Q: What is the target?

A: It is a DUF86 domain-containing protein from Methanosarcinales, or possibly one domain of it. The site is mostly helical, with hydrophobic patches among charged side chains, many of them acidic.

Q: Here is the target sequence: MTQKDRYLSKFERFIREEEFILTHRIEDEVTERALLYALEVAIEISMDIIAMKIRDMGLKVEDDATNIERITREGILSTSEADFLRQMNGVRNFIVHRYNHLDMDIINEALSRIDELKGIIVKIAEY

And here is the starting 75-residue minibinder: RRDDDDDDDDDDDDDAVVRAIRRVIRRTLAPLRAYLRVLVRAYMTGEGDLEALSPEKVAVNRVMTALERMLILLN

Computed backbone of the complex, before any changes:
Amino acid sequence: MTQKDRYLSKFERFIREEEFILTHRIEDEVTERALLYALEVAIEISMDIIAMKIRDMGLKVEDDATNIERITREGILSTSEADFLRQMNGVRNFIVHRYNHLDMDIINEALSRIDELKGIIVKIAEY
Amino acid sequence: RRDDDDDDDDDDDDDAVVRAIRRVIRRTLAPLRAYLRVLVRAYMTGEGDLEALSPEKVAVNRVMTALERMLILLN
């Protein structure tokens, strides 16, 4: 499997989650659970793509925060793009740990910006 | 005498065309992303015709996705 094939495979999975997010609204517990899952998976795929790029550049893959920092230092992302990734990774952590009374304003903001996340992962993949 | 190597021009021309294609794709994506954000915000706030907004969001996103696939493939 070529390097491009691995990035495309991850990208295709991301697109499935993104389109689900774009075509649904939180209306009840069922849609809420489905959208939280889609958002979590989309963010996880984004972190996977970062880790794949770190490895492809011959660098050691570390935790998500370290990987984001490294890809920014390599000049692939701006500091504002890196800050956005950290915010999205923080949202995933809130979802995974089920902190008391998820802040739905934060969740809805993250859902509304999934296209920005897509743009960033494409920028990483095409580098 | 001239410093030329005509055999190298074909490879350089192809690289320049690929770079131009990537630039055109990025220039096309920028307004589409801005428009998608407008559609998403209108949809989420309930402003405008939600029945018309939903398929338009999907259509814009699918056009963007096709262009983004091309960027990854051209790498």

How do they meet?

A: The binder's first helix offers arginines to target D115, E116 and E126, while its second covers target L8, F11, I15 and V122. All structures and binding effects here are computed, not measured.

Q: Characterise the effect of the first trial, R2E with Y43F.

A: Neutral: predicted binding is about the same, so the starting design remains the running best. Binder position 2, in the N-terminal loop, has no lasting contact with either charge. In the first helix, F43 rests against target R25 as tyrosine does, suggesting that the ring suffices.

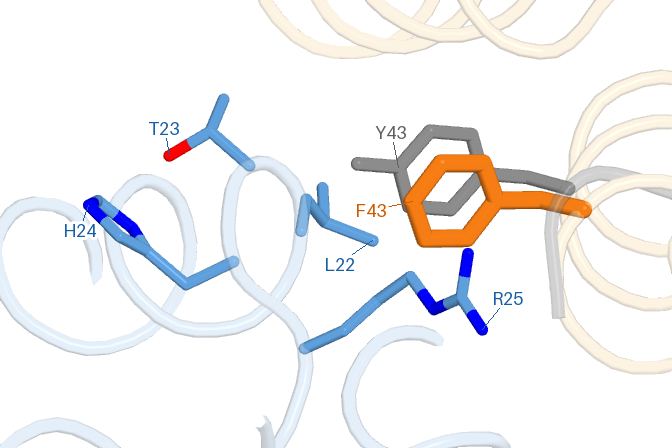
Y43F beside target L22, T23, H24 and R25, with the old side chain gray, the new one orange and target residues blue. The close-ups each come from a single predicted structure, whose polar contacts are dashed; the text goes by what most predictions agree on, which may be fewer bonds.

Q: True or false: with R62Q, L71F and I72V, the binder no longer matches the running best.

A: True, predicted binding is far weaker. In the second helix, binder R62 originally pairs with target E19, L71 lies against target V122 and E126, and I72 covers target L8, F11 and A125. The variant cannot be placed reliably, so lost charge and altered fit are only possible causes.

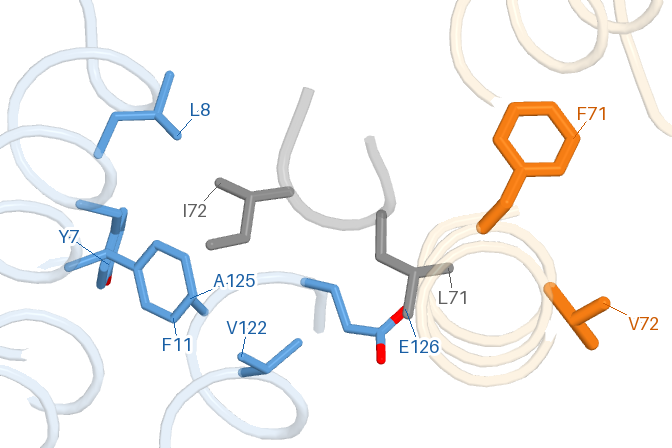
I72V and L71F overlaid on the earlier pose, near target L8, F11, V122 and E126.

Q: Would swapping to the R22P, Y43V and I72S variant improve our hit?

A: No, it is a large predicted setback, with no dependable bound arrangement. It removes the arginine paired with target E126, the ring against target R25 and the hydrophobic side chain over target L8 and F11. Proline may also disturb the first helix.

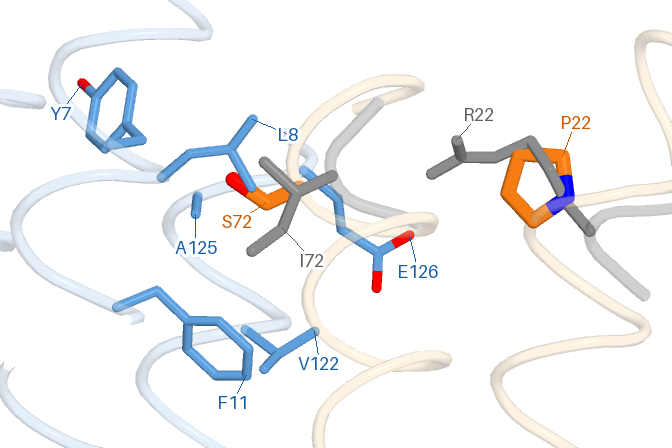
I72S and R22P overlaid on the earlier pose, near target L8, F11 and E126.

Q: How should D6N with M44R rank against the running best?

A: About level in predicted binding. Binder loop position 6 has no stable partner before or after. In the first helix, M44 sits against target N108 and S112, whereas arginine only grazes target R25 and S112, apparently at little cost.

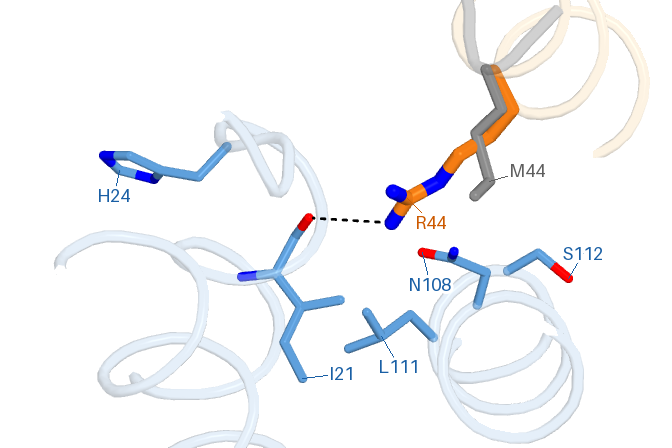
M44R near target I21, H24, N108, L111 and S112.

Q: Would R33W, R37V and L73D be worth keeping?

A: No, predicted binding declines sharply. Originally, binder R33 hydrogen-bonds to the target's D115 backbone, R37 forms salt bridges with target D115 and E116, and L73 touches target L8. The variant's placement is uncertain, but losing positive charge and adding an acid plausibly suits this acidic, partly hydrophobic surface poorly.

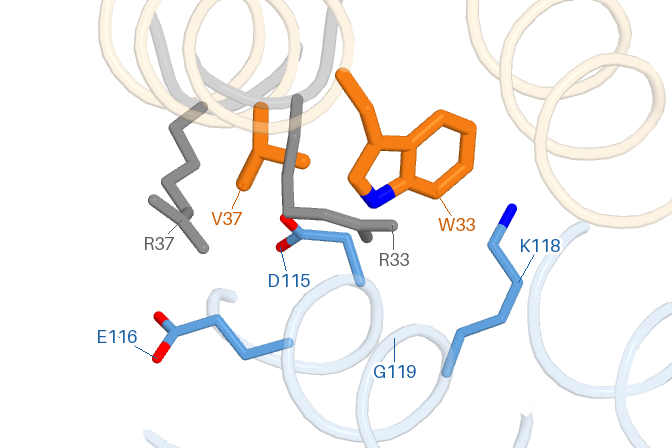
R33W and R37V overlaid on the earlier pose, near target D115, E116, K118 and G119.

Q: Characterise the effect of Y43F and M44R together.

A: Neutral: modelled binding hardly moves. The binder's ring now reaches target T23 and H24 as well as R25, and R44 trades methionine's packing for hydrogen bonds to the target backbone at I21 and H24. These new contacts bring no evident benefit.

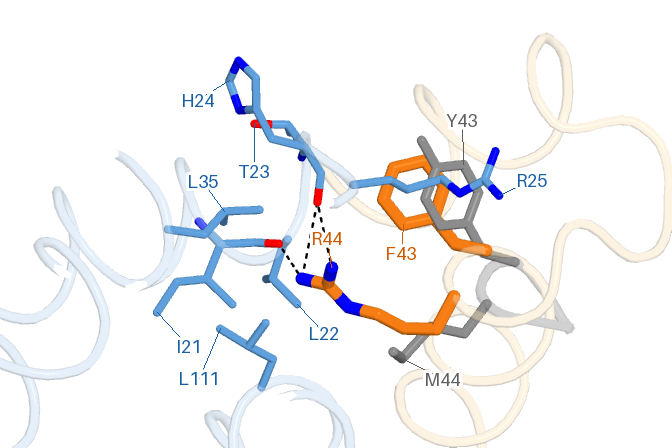
M44R and Y43F beside target I21, T23, H24 and R25.

Q: True or false: R37K with N61S binds less well than the running best.

A: False; it is predicted to bind about as well. Binder K37 loses arginine's salt bridges, and the shorter S61 loses hydrogen bonds to target E18 and K118. Binder R33 settles against target D115, while binder E68 nears that same acid. The contacts do not explain this tolerance.

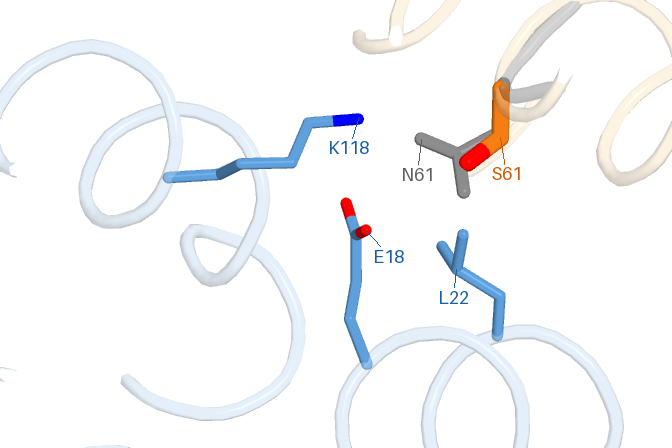
N61S near target E18, L22 and K118.

Q: Would switching to R26I, R69V and L71V improve our hit?

A: No, it is a major predicted setback, and no reliable pose emerges. Hydrophobic replacements cannot preserve the salt bridges from binder R26 to target E126 and binder R69 to target E12. Valine also has less reach than binder L71 toward target V122. Any of these could matter.

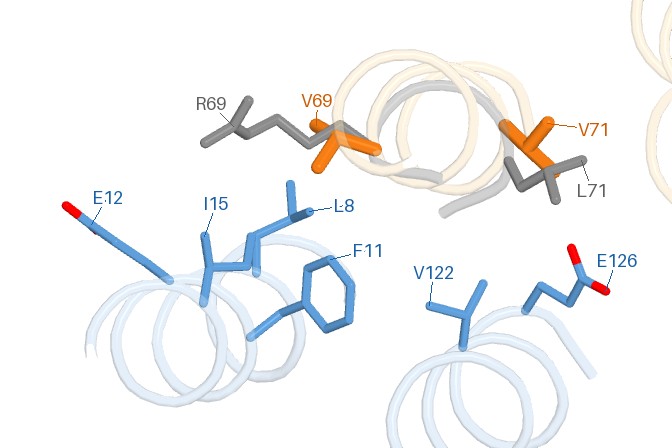
R69V and L71V near target E12, I15, V122 and E126.

Q: Where should V40S with I72Q rank?

A: Below the running best in predicted binding. Binder V40 rests on target S112, while serine merely brushes it and target L22. Binder Q72 still meets target L8, F11 and A125, but its polar amide may suit them less well. New contacts from binder Y43 to target T23 do not make up the difference.

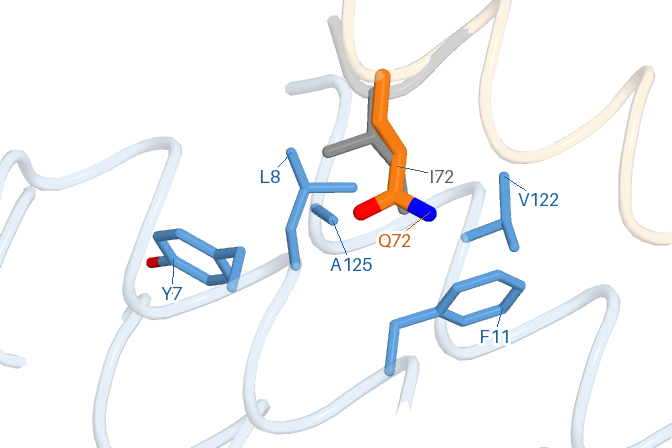
I72Q among target Y7, L8, F11, V122 and A125.

Q: If R37K and L73Y were adopted, would they be worth keeping?

A: Not especially; predicted binding barely changes. Binder K37 again gives up the salt bridges to target D115 and E116. Binder Y73 loses leucine's packing against target L8 but keeps its hydrogen bond to target K4, which uses the binder's backbone.

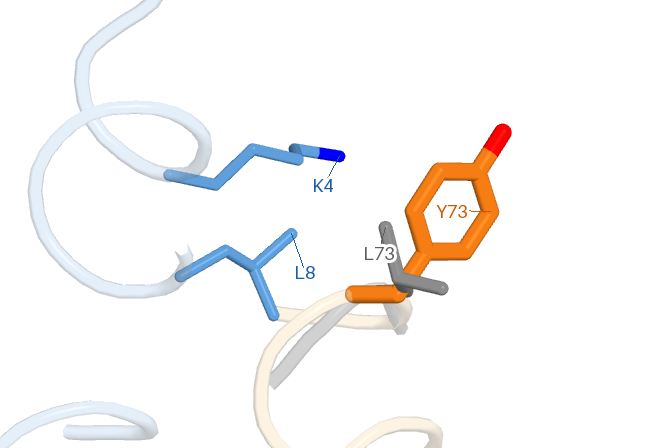
L73Y beside target K4 and L8.

Q: Characterise the effect of L71Y with N75D.

A: Unfavourable: predicted binding suffers greatly. Binder Y71 keeps contact with target E126 but loses V122. At the binder's tip, D75 loses asparagine's hydrogen bonds to the target backbone at A125, E126 and Y127, and its charge may repel E126. Binder N61 also lets go of target E18, and binder I72 of target A125.

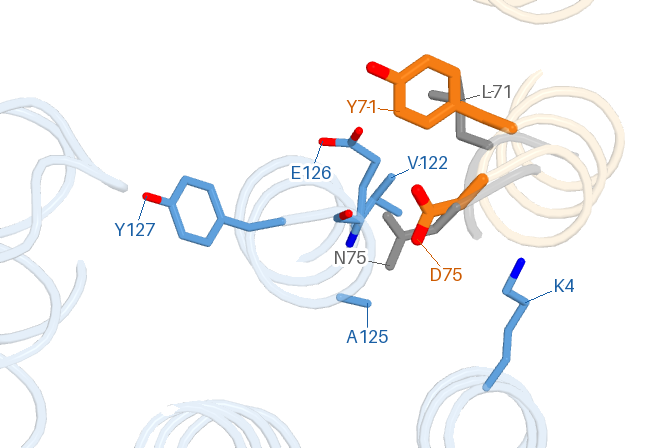
N75D and L71Y near target K4, V122, A125, E126 and Y127.

Q: True or false: with K57A and N75S, the binder falls short of the running best.

A: False; it is predicted to bind better and becomes the running best. Binder A57 gives up lysine's hydrogen bond to the target's L22 backbone. Binder S75 loses asparagine's bonds to the target backbone but still contacts target K4 and E126. Meanwhile, binder Y43 and S54 gain hydrogen bonds to the target backbone at H24 and L22, respectively, and binder L50 meets target R25. Alanine may let this end settle closer, though neither mutation is tried alone.

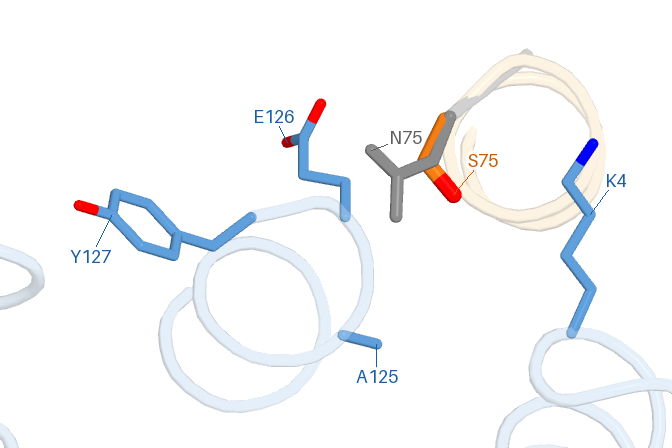
N75S near target K4, A125, E126 and Y127.

Q: Would adding R2E, D3S and M44R improve our hit?

A: Yes, it is a predicted improvement, and all three join the running best. Binder positions 2 and 3 still lack stable contacts. R44 keeps methionine's packing against target L111 and S112, loses N108, and hydrogen-bonds to the target backbone at I21 and H24. Binder Y43 also gains target L22. Arginine's long stem and hydrogen-donating tip seem suited here, but earlier M44R variants come out level, so any benefit may depend on the other mutations.

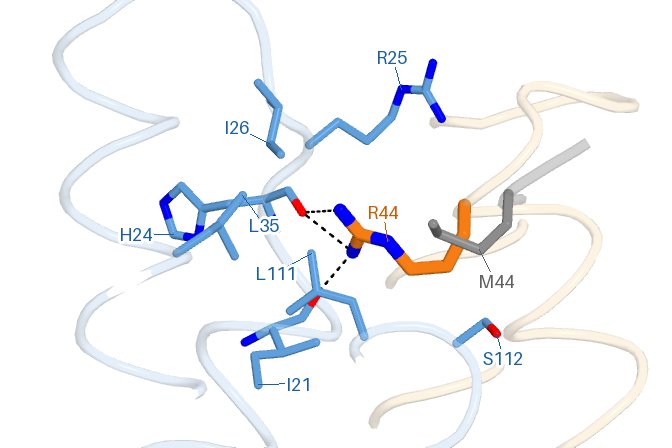
M44R among target I21, H24, L111 and S112.

Q: How should the R22H, R44M and L71Y variant rank?

A: Far below the running best in predicted binding. Binder H22 still touches target E126, but the salt bridges from binder positions 22 and 26 disappear. M44 loses arginine's bonds to the target backbone. Binder Y71 retains target V122 and E126, yet the backbone bonds from binder L73 and S75 to target K4 vanish, although S75 bonds to it another way. The bulkier ring might shift this end, but its role is not isolated.

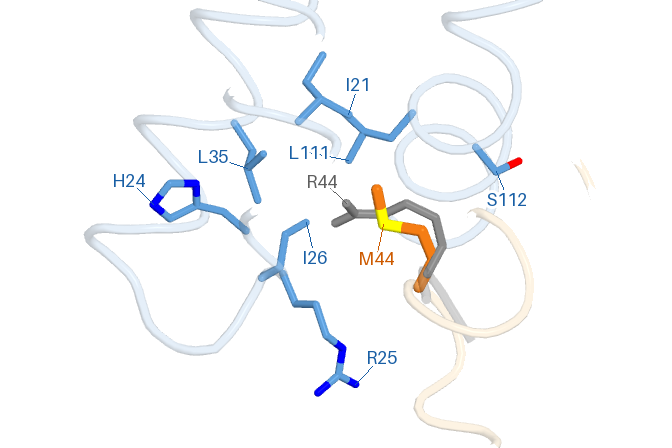
R44M among target I21, H24, L111 and S112.

Q: Would D9R with Y43F be worth adopting?

A: Not especially; computed binding is much the same. Binder loop position 9 finds no lasting partner either way. F43 loses the hydroxyl's bonds to the target backbone at T23 and H24, but keeps the packing along target L22 to R25.

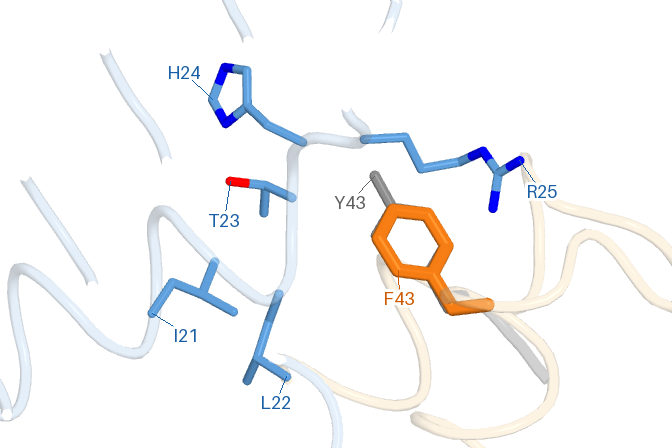
Y43F against target L22, T23, H24 and R25.

Q: Characterise the effect of D6N, V18T and Y43F.

A: Neutral: predicted binding is essentially unaltered. Binder positions 6, in the loop, and 18, in the first helix, make no persistent contact before or after. F43 sheds the same hydroxyl bonds, while its backbone still bonds to target R25.

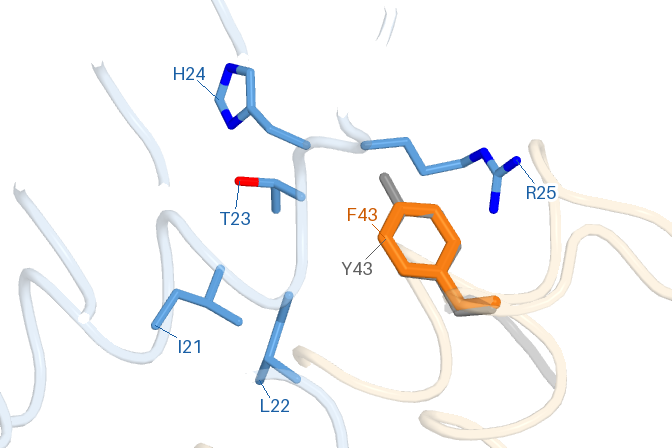
Y43F alongside target I21 through R25.

Q: True or false: R22K with Y43F binds less well than the running best.

A: False; it is expected to bind about as well, and the running best stands. Binder K22 packs less against target E126 but preserves the salt bridge, suggesting that charge is the useful feature. F43 again keeps the ring contacts without the hydroxyl bonds.

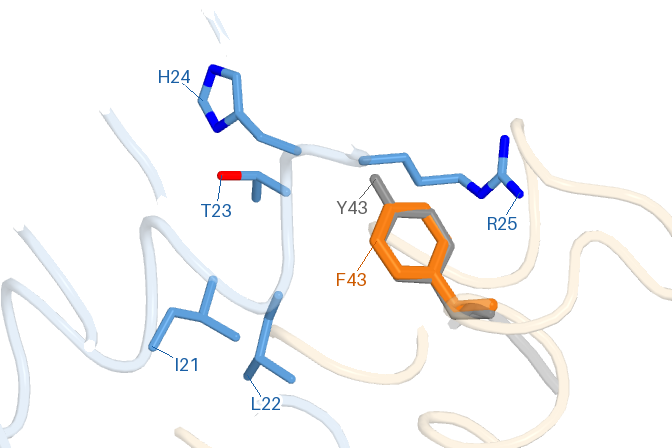
Y43F near target I21, L22, T23, H24 and R25.

Q: Which design is best overall?

A: The best predicted binder carries R2E, D3S, M44R, K57A and N75S: RESDDDDDDDDDDDDAVVRAIRRVIRRTLAPLRAYLRVLVRAYRTGEGDLEALSPEAVAVNRVMTALERMLILLS

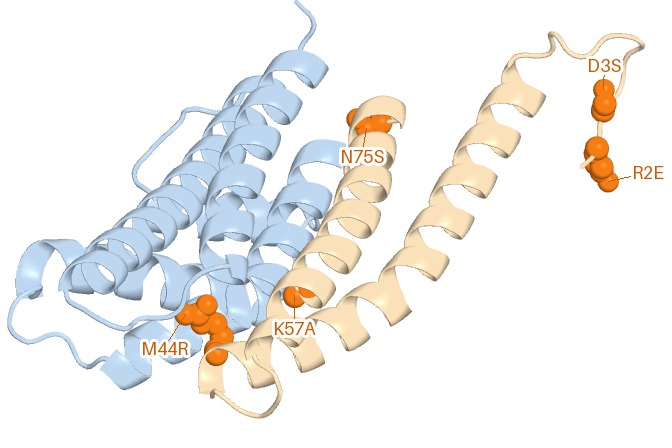
The final complex, with the target pale blue, the binder pale orange and side chains that differ from the start as orange spheres.

Q: What does this target want from a binder?

A: The predictions favor aliphatic packing flanked by positive charge. Binder I72 covers target L8, F11 and A125, and binder L71 covers target V122. Binder R22 and R26 pair with target E126, R62 with target E19, and R69 with target E12. Lysine is tolerated at binder positions 22 and 37.

Near the target's H24 loop, they favor an aromatic ring at binder position 43, its hydroxyl optional, and R44 in a design that also has small side chains at 57 and 75.

They argue against polar residues at binder position 72, aromatic ones at 71, acids at 73 or 75, and removing the positive charges facing target E12, E19 and E126. Each warning is an inference, since every trial combines mutations.